The target was a glutaredoxin family protein from Virgibacillus, possibly a single domain of it, and the binder was a helical minibinder of 90 residues.

Target sequence: MNYSITICSSDSCRFCIKLKKWLDESGISYINKDVNDKDVLEEFNNYNVNAIPFTIIFDENSRKEEKITGFNPEKIMNILENLI

Starting binder sequence: GEEELYQAALKVFSEYIDKPEIAEMKADNVLFFISKYGPKGVKAMTEKEIQKHLRAVIRDVLEGQDYVLSEKEIRAIAKRVAPLVIEFLN

Here is the predicted structure of the unmutated complex.
Amino acid sequence: MNYSITICSSDSCRFCIKLKKWLDESGISYINKDVNDKDVLEEFNNYNVNAIPFTIIFDENSRKEEKITGFNPEKIMNILENLI
Amino acid sequence: GEEELYQAALKVFSEYIDKPEIAEMKADNVLFFISKYGPKGVKAMTEKEIQKHLRAVIRDVLEGQDYVLSEKEIRAIAKRVAPLVIEFLN
Repeated sequence: MNYSITICSSDSCRFCIKLKKWLDESGISYINKDVNDKDVLEEFNNYNVNAIPFTIIFDENSRKEEKITGFNPEKIMNILENLI
Repeated sequence: GEEELYQAALKVFSEYIDKPEIAEMKADNVLFFISKYGPKGVKAMTEKEIQKHLRAVIRDVLEGQDYVLSEKEIRAIAKRVAPLVIEFLN
């Protein structure tokens, strides 16, 4: 696998739940980071972003990140198609 | 509680945003704003500081969803939602 996906989310966030369900149903693996964890929230804040869900797609080859704010499966698929 | 704040914020967002999913995402992120800074942190803010944070939340979700509101609309929403946050914390 030449990429990794991280979702910064909260269990009380409706669209976070919806995004993770969509990823599961699509067979797309991801790492969930719960923003209620203080260390996770600190890491999230370093991205200078104010909204969840927040998706980070890390390209293992280039070592570059693509970032998506909010629920946007179409954009996720577009990015992944360009990496695969 | 949080459901009451969510519904009140959603009502405000829905007056300006005709796509329900986008309005719902913004209402979700009002709750996240409070979680991010904690109730004590938000209580320490002035209403104008709360409005500033709410505007940042609104802009980030709009950009991620390719949806446009004017700056005048963003300021109007933040002015109307900030008192709801304050009332919730009292």

The site took in a helix carrying the target's R14, F15 and K18, a largely nonpolar patch formed by V35, F44, A51 and I52 with N50 beside it, and a stretch running from T69 to K75. The starting binder met these mainly with its second and fourth helices. All structures and binding outcomes here were predicted from models of the complex, and none was measured. Each step edited the parent, meaning the best design so far, and edit positions always refer to the binder.

Applied to the parent in step 1, D to E at position 28 and D to Y at position 60 were predicted to disfavor binding. The binder's D28 had formed a salt bridge with the target's R14 and hydrogen bonds to the backbone of R14 and F15, while its D60 had hydrogen-bonded to the target's N50. The variant could not be placed reliably, so the cost could not be assigned to either edit.

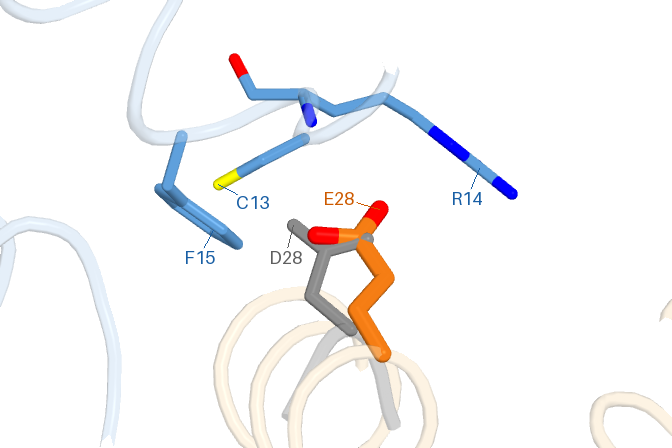
D to E at binder position 28 near the target's C13, R14 and F15, with the old side chain gray, the new one orange and target residues blue. Throughout, dashed lines are the polar contacts of just the one model drawn; only those that persist from model to model count as bonds in the text.

In step 2, Y to E at position 6, D to N at 28, F to H at 32 and G to H at 64 made predicted binding much weaker. No dependable complex emerged. The binder's Y6 and D28 had both held the target's R14, its G64 backbone had bonded to the target's N72, and its F32 had rested in the nonpolar patch, which a more polar histidine might suit poorly.

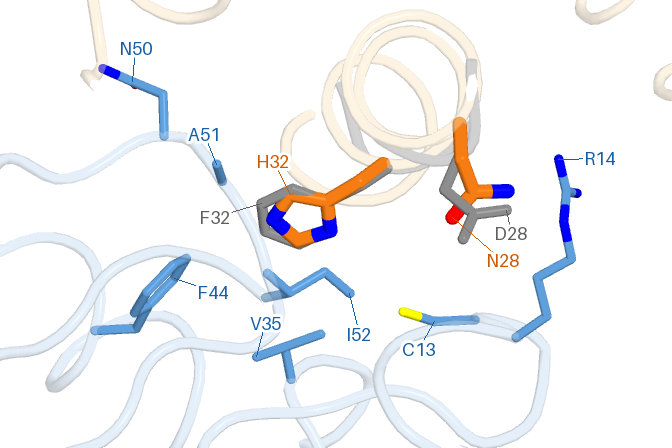
F to H at position 32 and D to N at 28, with the target's R14, V35, F44 and I52.

The step 3 sequence, containing E to Q at position 3, D to E at 28, F to L at 32 and V to Y at 57, was predicted to bind far more loosely. Its placement was uncertain. The edits removed a charge that had paired with the target's R14, shrank the side chain in the nonpolar patch and added bulk beside the target's N50, any of which might have mattered.

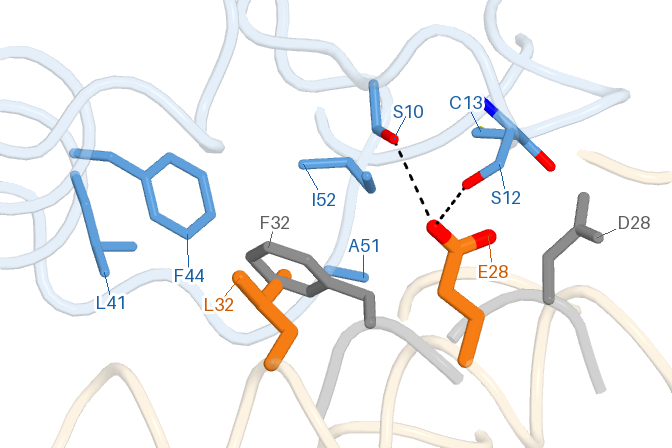
F to L at position 32 and D to E at 28, with the target's C13, F44, A51 and I52.

On the step 4 prediction, D to E at position 28 and K to R at 36 would make binding stronger. The binder's longer E28 kept the backbone hydrogen bonds to the target's R14 and F15 and now lay against C13, although the salt bridge was absent in this model. At position 36, lysine had touched the target's L41 and bonded to N45. Arginine kept the N45 bond, leaned on F44, and bonded to N50 and the V49 backbone, as its broad guanidinium group allows. The two edits shared the credit, and both were carried forward in the new parent.

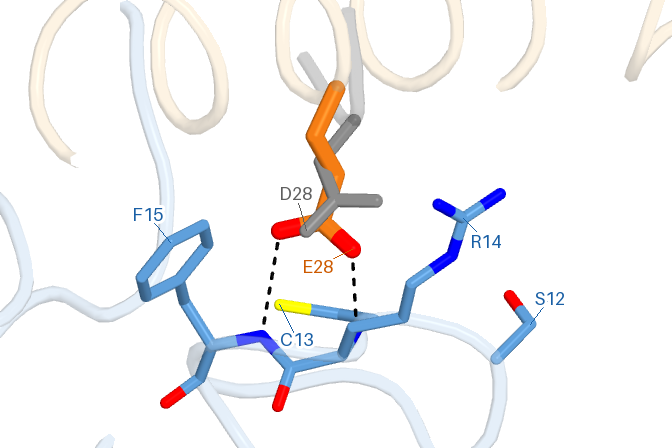
D to E at position 28, with the target's S12, C13, R14 and F15.

For step 5, F to A at position 32 with V to S at 61, the predicted effect was strongly unfavorable for binding. The model gave no trustworthy arrangement. The binder's V61 had only grazed the target, whereas its F32 had covered the target's V35, F44, A51 and I52, so losing the ring was the likelier cause.

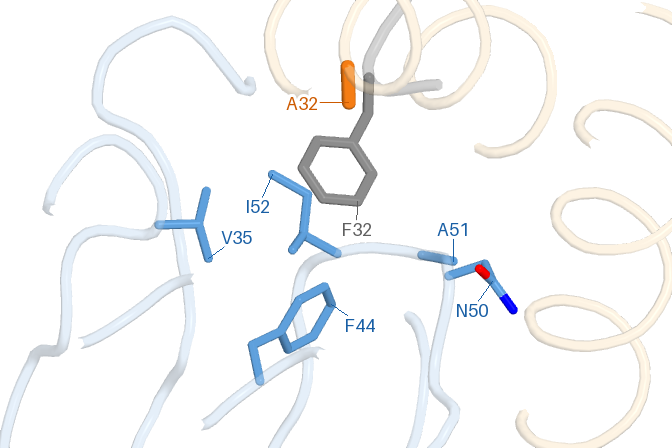
F to A at position 32, with the target's V35, F44, N50, A51 and I52.

The step 6 variant, with Y to K at position 6 and F to Y at 32, was expected to bind much less tightly than the parent. Its position on the target was unresolved. Lysine brought a positive charge to where tyrosine had lain against the target's R14, and the new hydroxyl at 32 may have been awkward in a nonpolar patch.

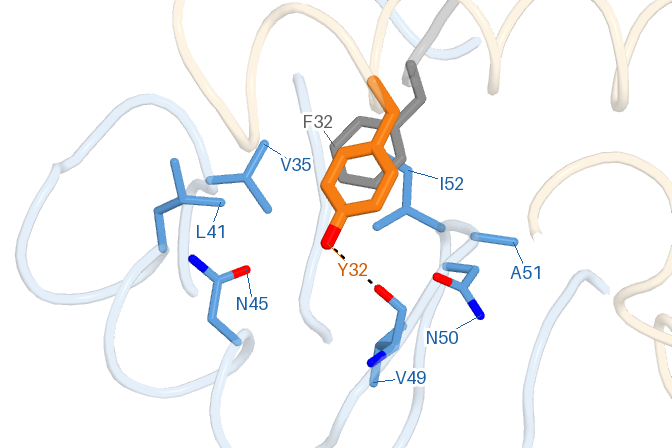
F to Y at position 32, with the target's V35, V49, N50, A51 and I52.

Applied to the parent in step 7, E to D at position 3 and N to D at 29 were predicted to disfavor binding heavily. The binder's shorter D3 lost the salt bridge with the target's R14. Its N29 had rested on the target's A51 and bonded to the I52 backbone, but D29 only brushed them. An amide can donate a hydrogen bond and a carboxylate cannot, which may explain that loss. Nearby, the binder's F32 slipped off the target's V35.

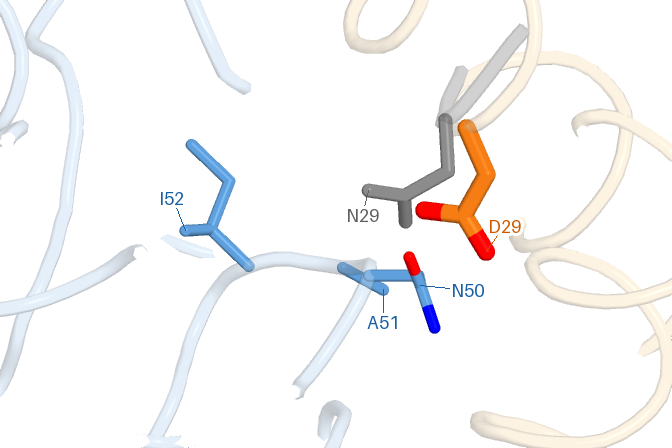
N to D at position 29, with the target's N50, A51 and I52.

In step 8, E to R at position 21, N to E at 29, D to E at 60 and Q to P at 65 made computed binding far weaker. No credible complex was found. The edits reversed a charge facing the target's K18 and altered the binder's hydrogen-bonding partners for the target's I52, N50, T69 and F71. Proline could also have disturbed the fourth helix.

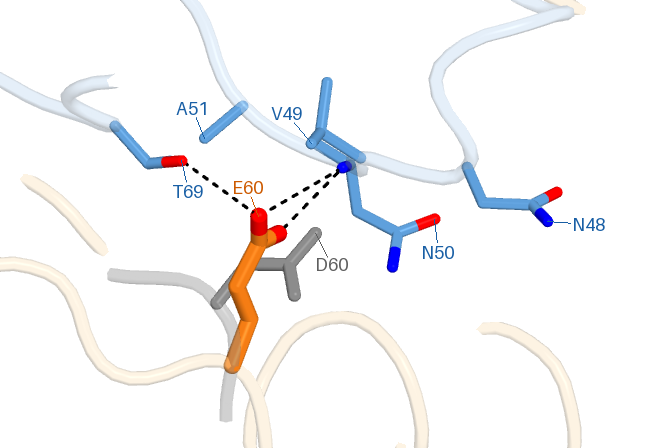
D to E at position 60, with the target's V49, N50, A51 and T69.

The step 9 sequence, containing E to W at position 28 and Q to L at 65, bound much more loosely in the prediction. The binder's W28 lay against the target's S12 and C13 but gave up the bonds to the R14 and F15 backbone. Its L65 made no lasting contact, where glutamine had bonded to the backbone of the target's T69 and F71. Nonpolar bulk apparently did not replace those hydrogen bonds, even with a new salt bridge from the binder's E63 to the target's K75.

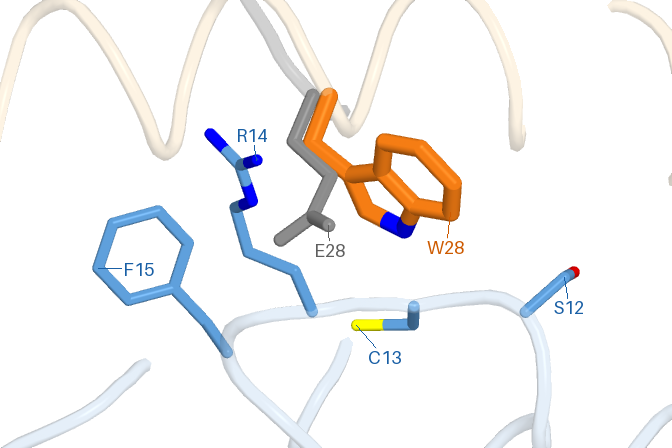
E to W at position 28, with the target's S12, C13, R14 and F15.

On the step 10 prediction, E to M at position 28, F to L at 32, S to K at 35 and R to L at 36 would make binding far weaker. All four lay along one face of the second helix, and the variant found no reliable placement. Methionine and leucine could not supply the side-chain hydrogen bonds of the binder's E28 and R36, which plausibly contributed.

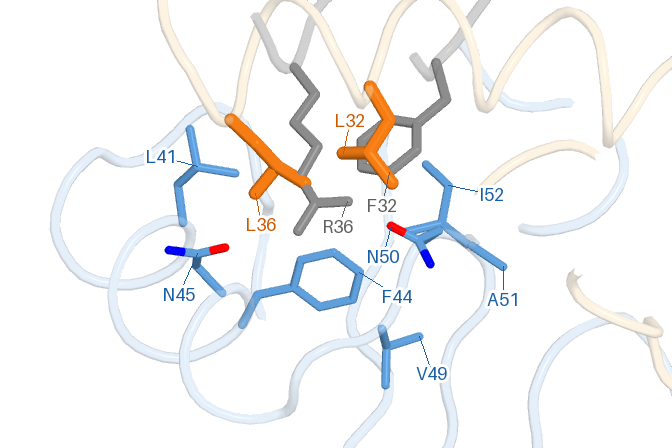
F to L at position 32 and R to L at 36, with the target's F44, N45, V49 and I52.

For step 11, E to W at position 3, F to Y at 32, S to T at 35 and Q to M at 65, the modelled effect was very unfavorable. The binder's Y32 gained a bond to the target's V49 backbone but left F44, and its R36 lost the target's F44 and N45. Neither W3 nor M65 kept its predecessor's polar contacts, and T35 touched the target only lightly. A new hydrogen bond was evidently no guarantee of a better interface.

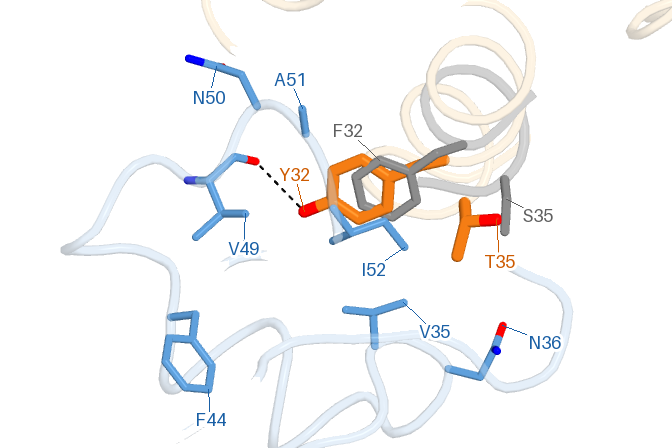
F to Y at position 32 and S to T at 35, with the target's V35, N36, F44 and V49.

The step 12 variant, with N to K at position 29, D to E at 60, E to S at 63 and Q to L at 65, was predicted to bind far less tightly than the parent. Its docking was too uncertain to read. The binder's E63 had been peripheral, but its N29, D60 and Q65 had each bonded to target backbone, making those edits the likelier causes.

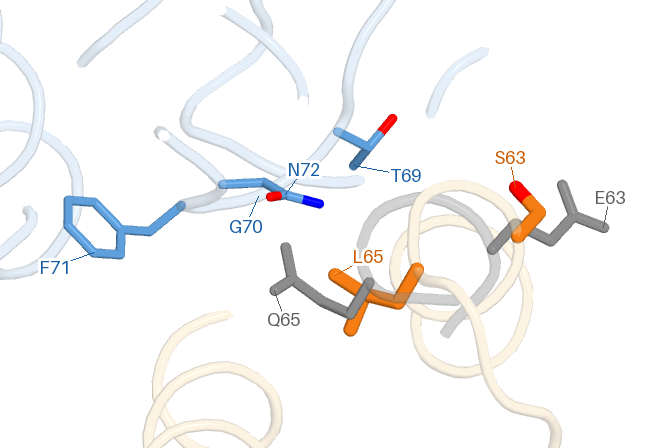
Q to L at position 65 and E to S at 63, laid onto the parent's pose, with the target's T69, G70, F71 and N72.

Applied to the parent in step 13, E to F at position 21 and G to N at 64 disfavored binding in the model. The binder's F21 still touched the target's F15 but could form no salt bridge with K18. Its N64 lost glycine's backbone bond to the target's N72, and neighboring bonds to the target's N50 and T69 also went, suggesting that the fourth helix sat less snugly.

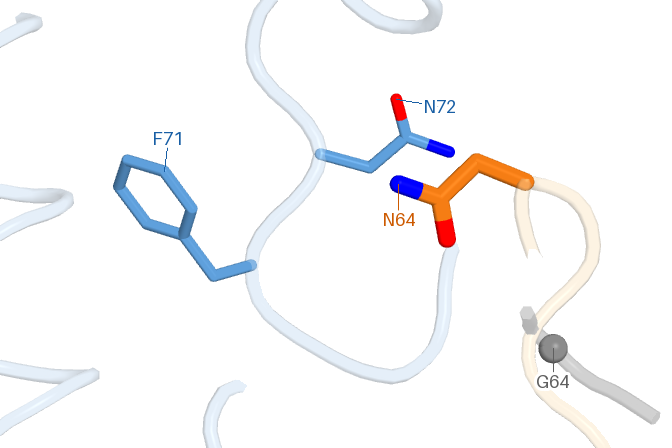
G to N at position 64, with the parent laid onto the variant's pose, beside the target's F71 and N72.

In step 14, E to F at position 21, N to G at 29, E to Q at 63 and D to Y at 66 made predicted binding much weaker. No settled complex was available to explain it. The binder's E63 and D66 had only skimmed the target's K75, so losing the partners for the target's K18 and I52 seemed more consequential.

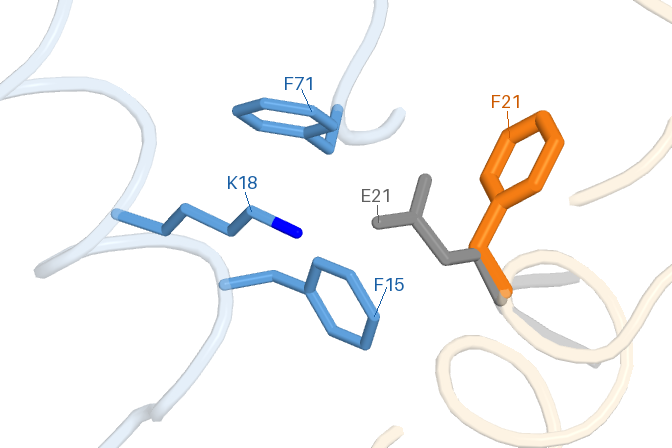
E to F at position 21, with the target's F15, K18 and F71.

The step 15 sequence, containing G to E at position 64 and D to G at 66, was computed to bind more loosely. The binder's E64 touched the target's I68 and formed a salt bridge with K75, while its G66 made no lasting contact. The backbone bond to the target's N72 was lost, along with bonds to N50 and T69. As in step 13, a side chain at 64 may have displaced the helix.

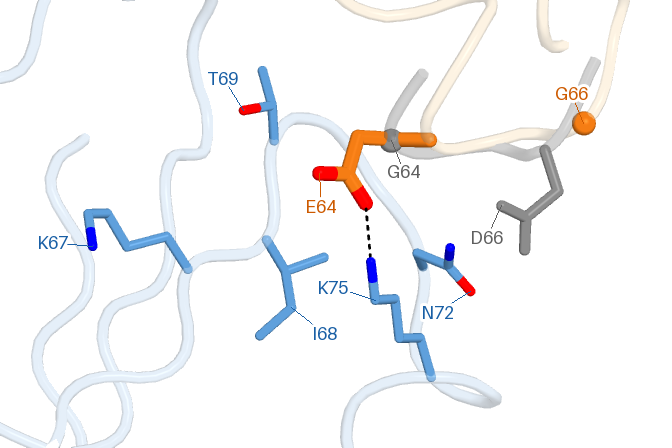
G to E at position 64 and D to G at 66, with the target's I68, T69, N72 and K75.

On the step 16 prediction, A to K at position 8, I to V at 17, A to G at 56 and E to K at 63 would make binding much stronger. Positions 8 and 17 had no stable target contact before or after. The binder's G56 only grazed the target's N50, where alanine had pressed against it. Its K63 bonded to the target's K75 through its own backbone, so the new charge was no obvious explanation. The binder's D60 gained contact with the target's T69, while a few other contacts around N50 and A51 faded. These small shifts did not account for so large a gain. All four edits were carried forward in the new parent.

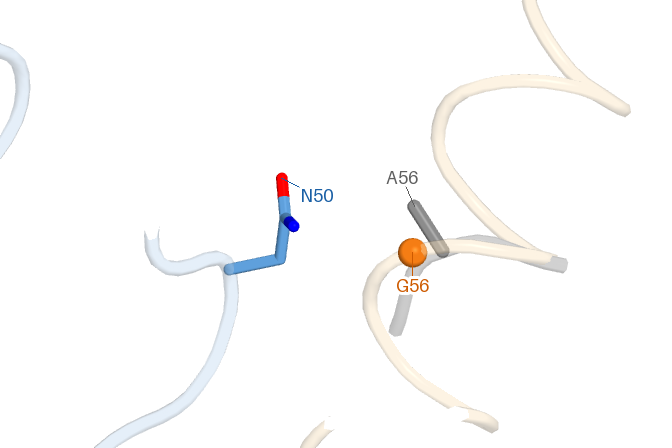
A to G at position 56, with the target's N50.

For step 17, G to K at position 41 with D to E at 60, the predicted effect was strongly unfavorable. Position 41, in the third helix, stayed clear of the target. The binder's E60 touched the target's N50 and bonded to T69, but lost aspartate's hydrogen bonds to N50, and its K63 lost the bond to the target's K75. The extra methylene probably misplaced the carboxylate, although an effect of K41 on the fold could not be excluded.

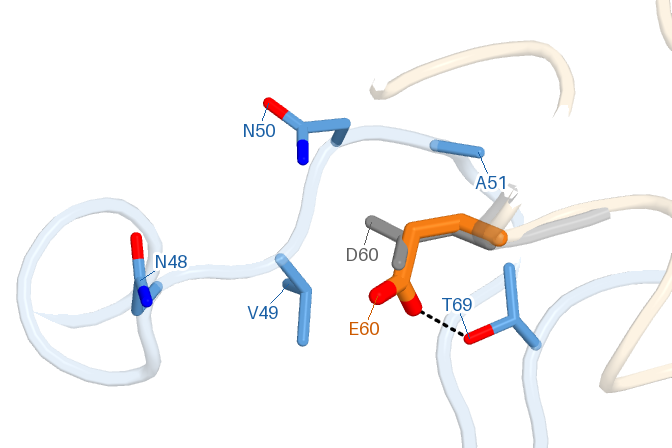
D to E at position 60, with the target's N48, V49, N50, A51 and T69.

The best design overall came from step 16 and was predicted to bind far better than the start, with a confidently modelled interface. It carried K8, V17, E28, R36, G56 and K63.

Final binder sequence: GEEELYQKALKVFSEYVDKPEIAEMKAENVLFFISRYGPKGVKAMTEKEIQKHLRGVIRDVLKGQDYVLSEKEIRAIAKRVAPLVIEFLN

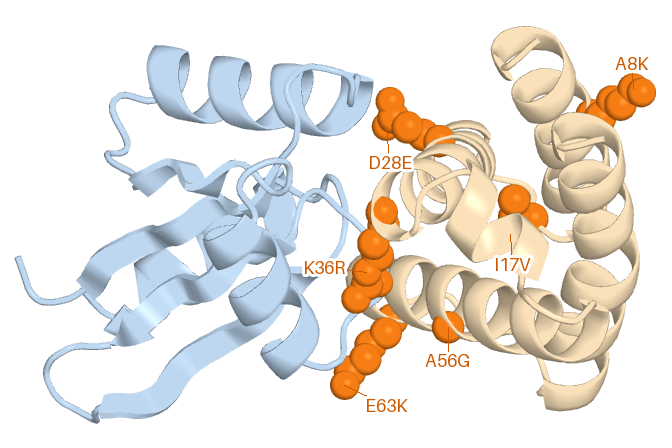
The whole final complex, with the target pale blue, the binder pale orange and the side chains that differ from the start as orange spheres.

Since edits always came in groups, the preferences at single positions remained inferences. On the binder's second helix, the predictions favored phenylalanine at 32 against the target's V35, F44 and I52, and every variant with a smaller or more polar residue there fared much worse. They favored an acid at 28 for the backbone of the target's R14 and F15, with glutamate also bridging to R14 in the final model. They also favored asparagine at 29 for the target's I52 backbone, arginine at 36 for F44, N45 and V49, and glutamate at 21 for K18. The binder's M25 lay against the target's F15, G70 and F71 but was never varied.

On the fourth helix, the predictions favored a short aspartate at 60 for the target's N50, glycine at 64 beside N72, and glutamine at 65 for the backbone of T69 and F71. They argued against lengthening the acid at 60, adding a side chain at 64, or exchanging the polar groups that met the target's backbone for nonpolar bulk.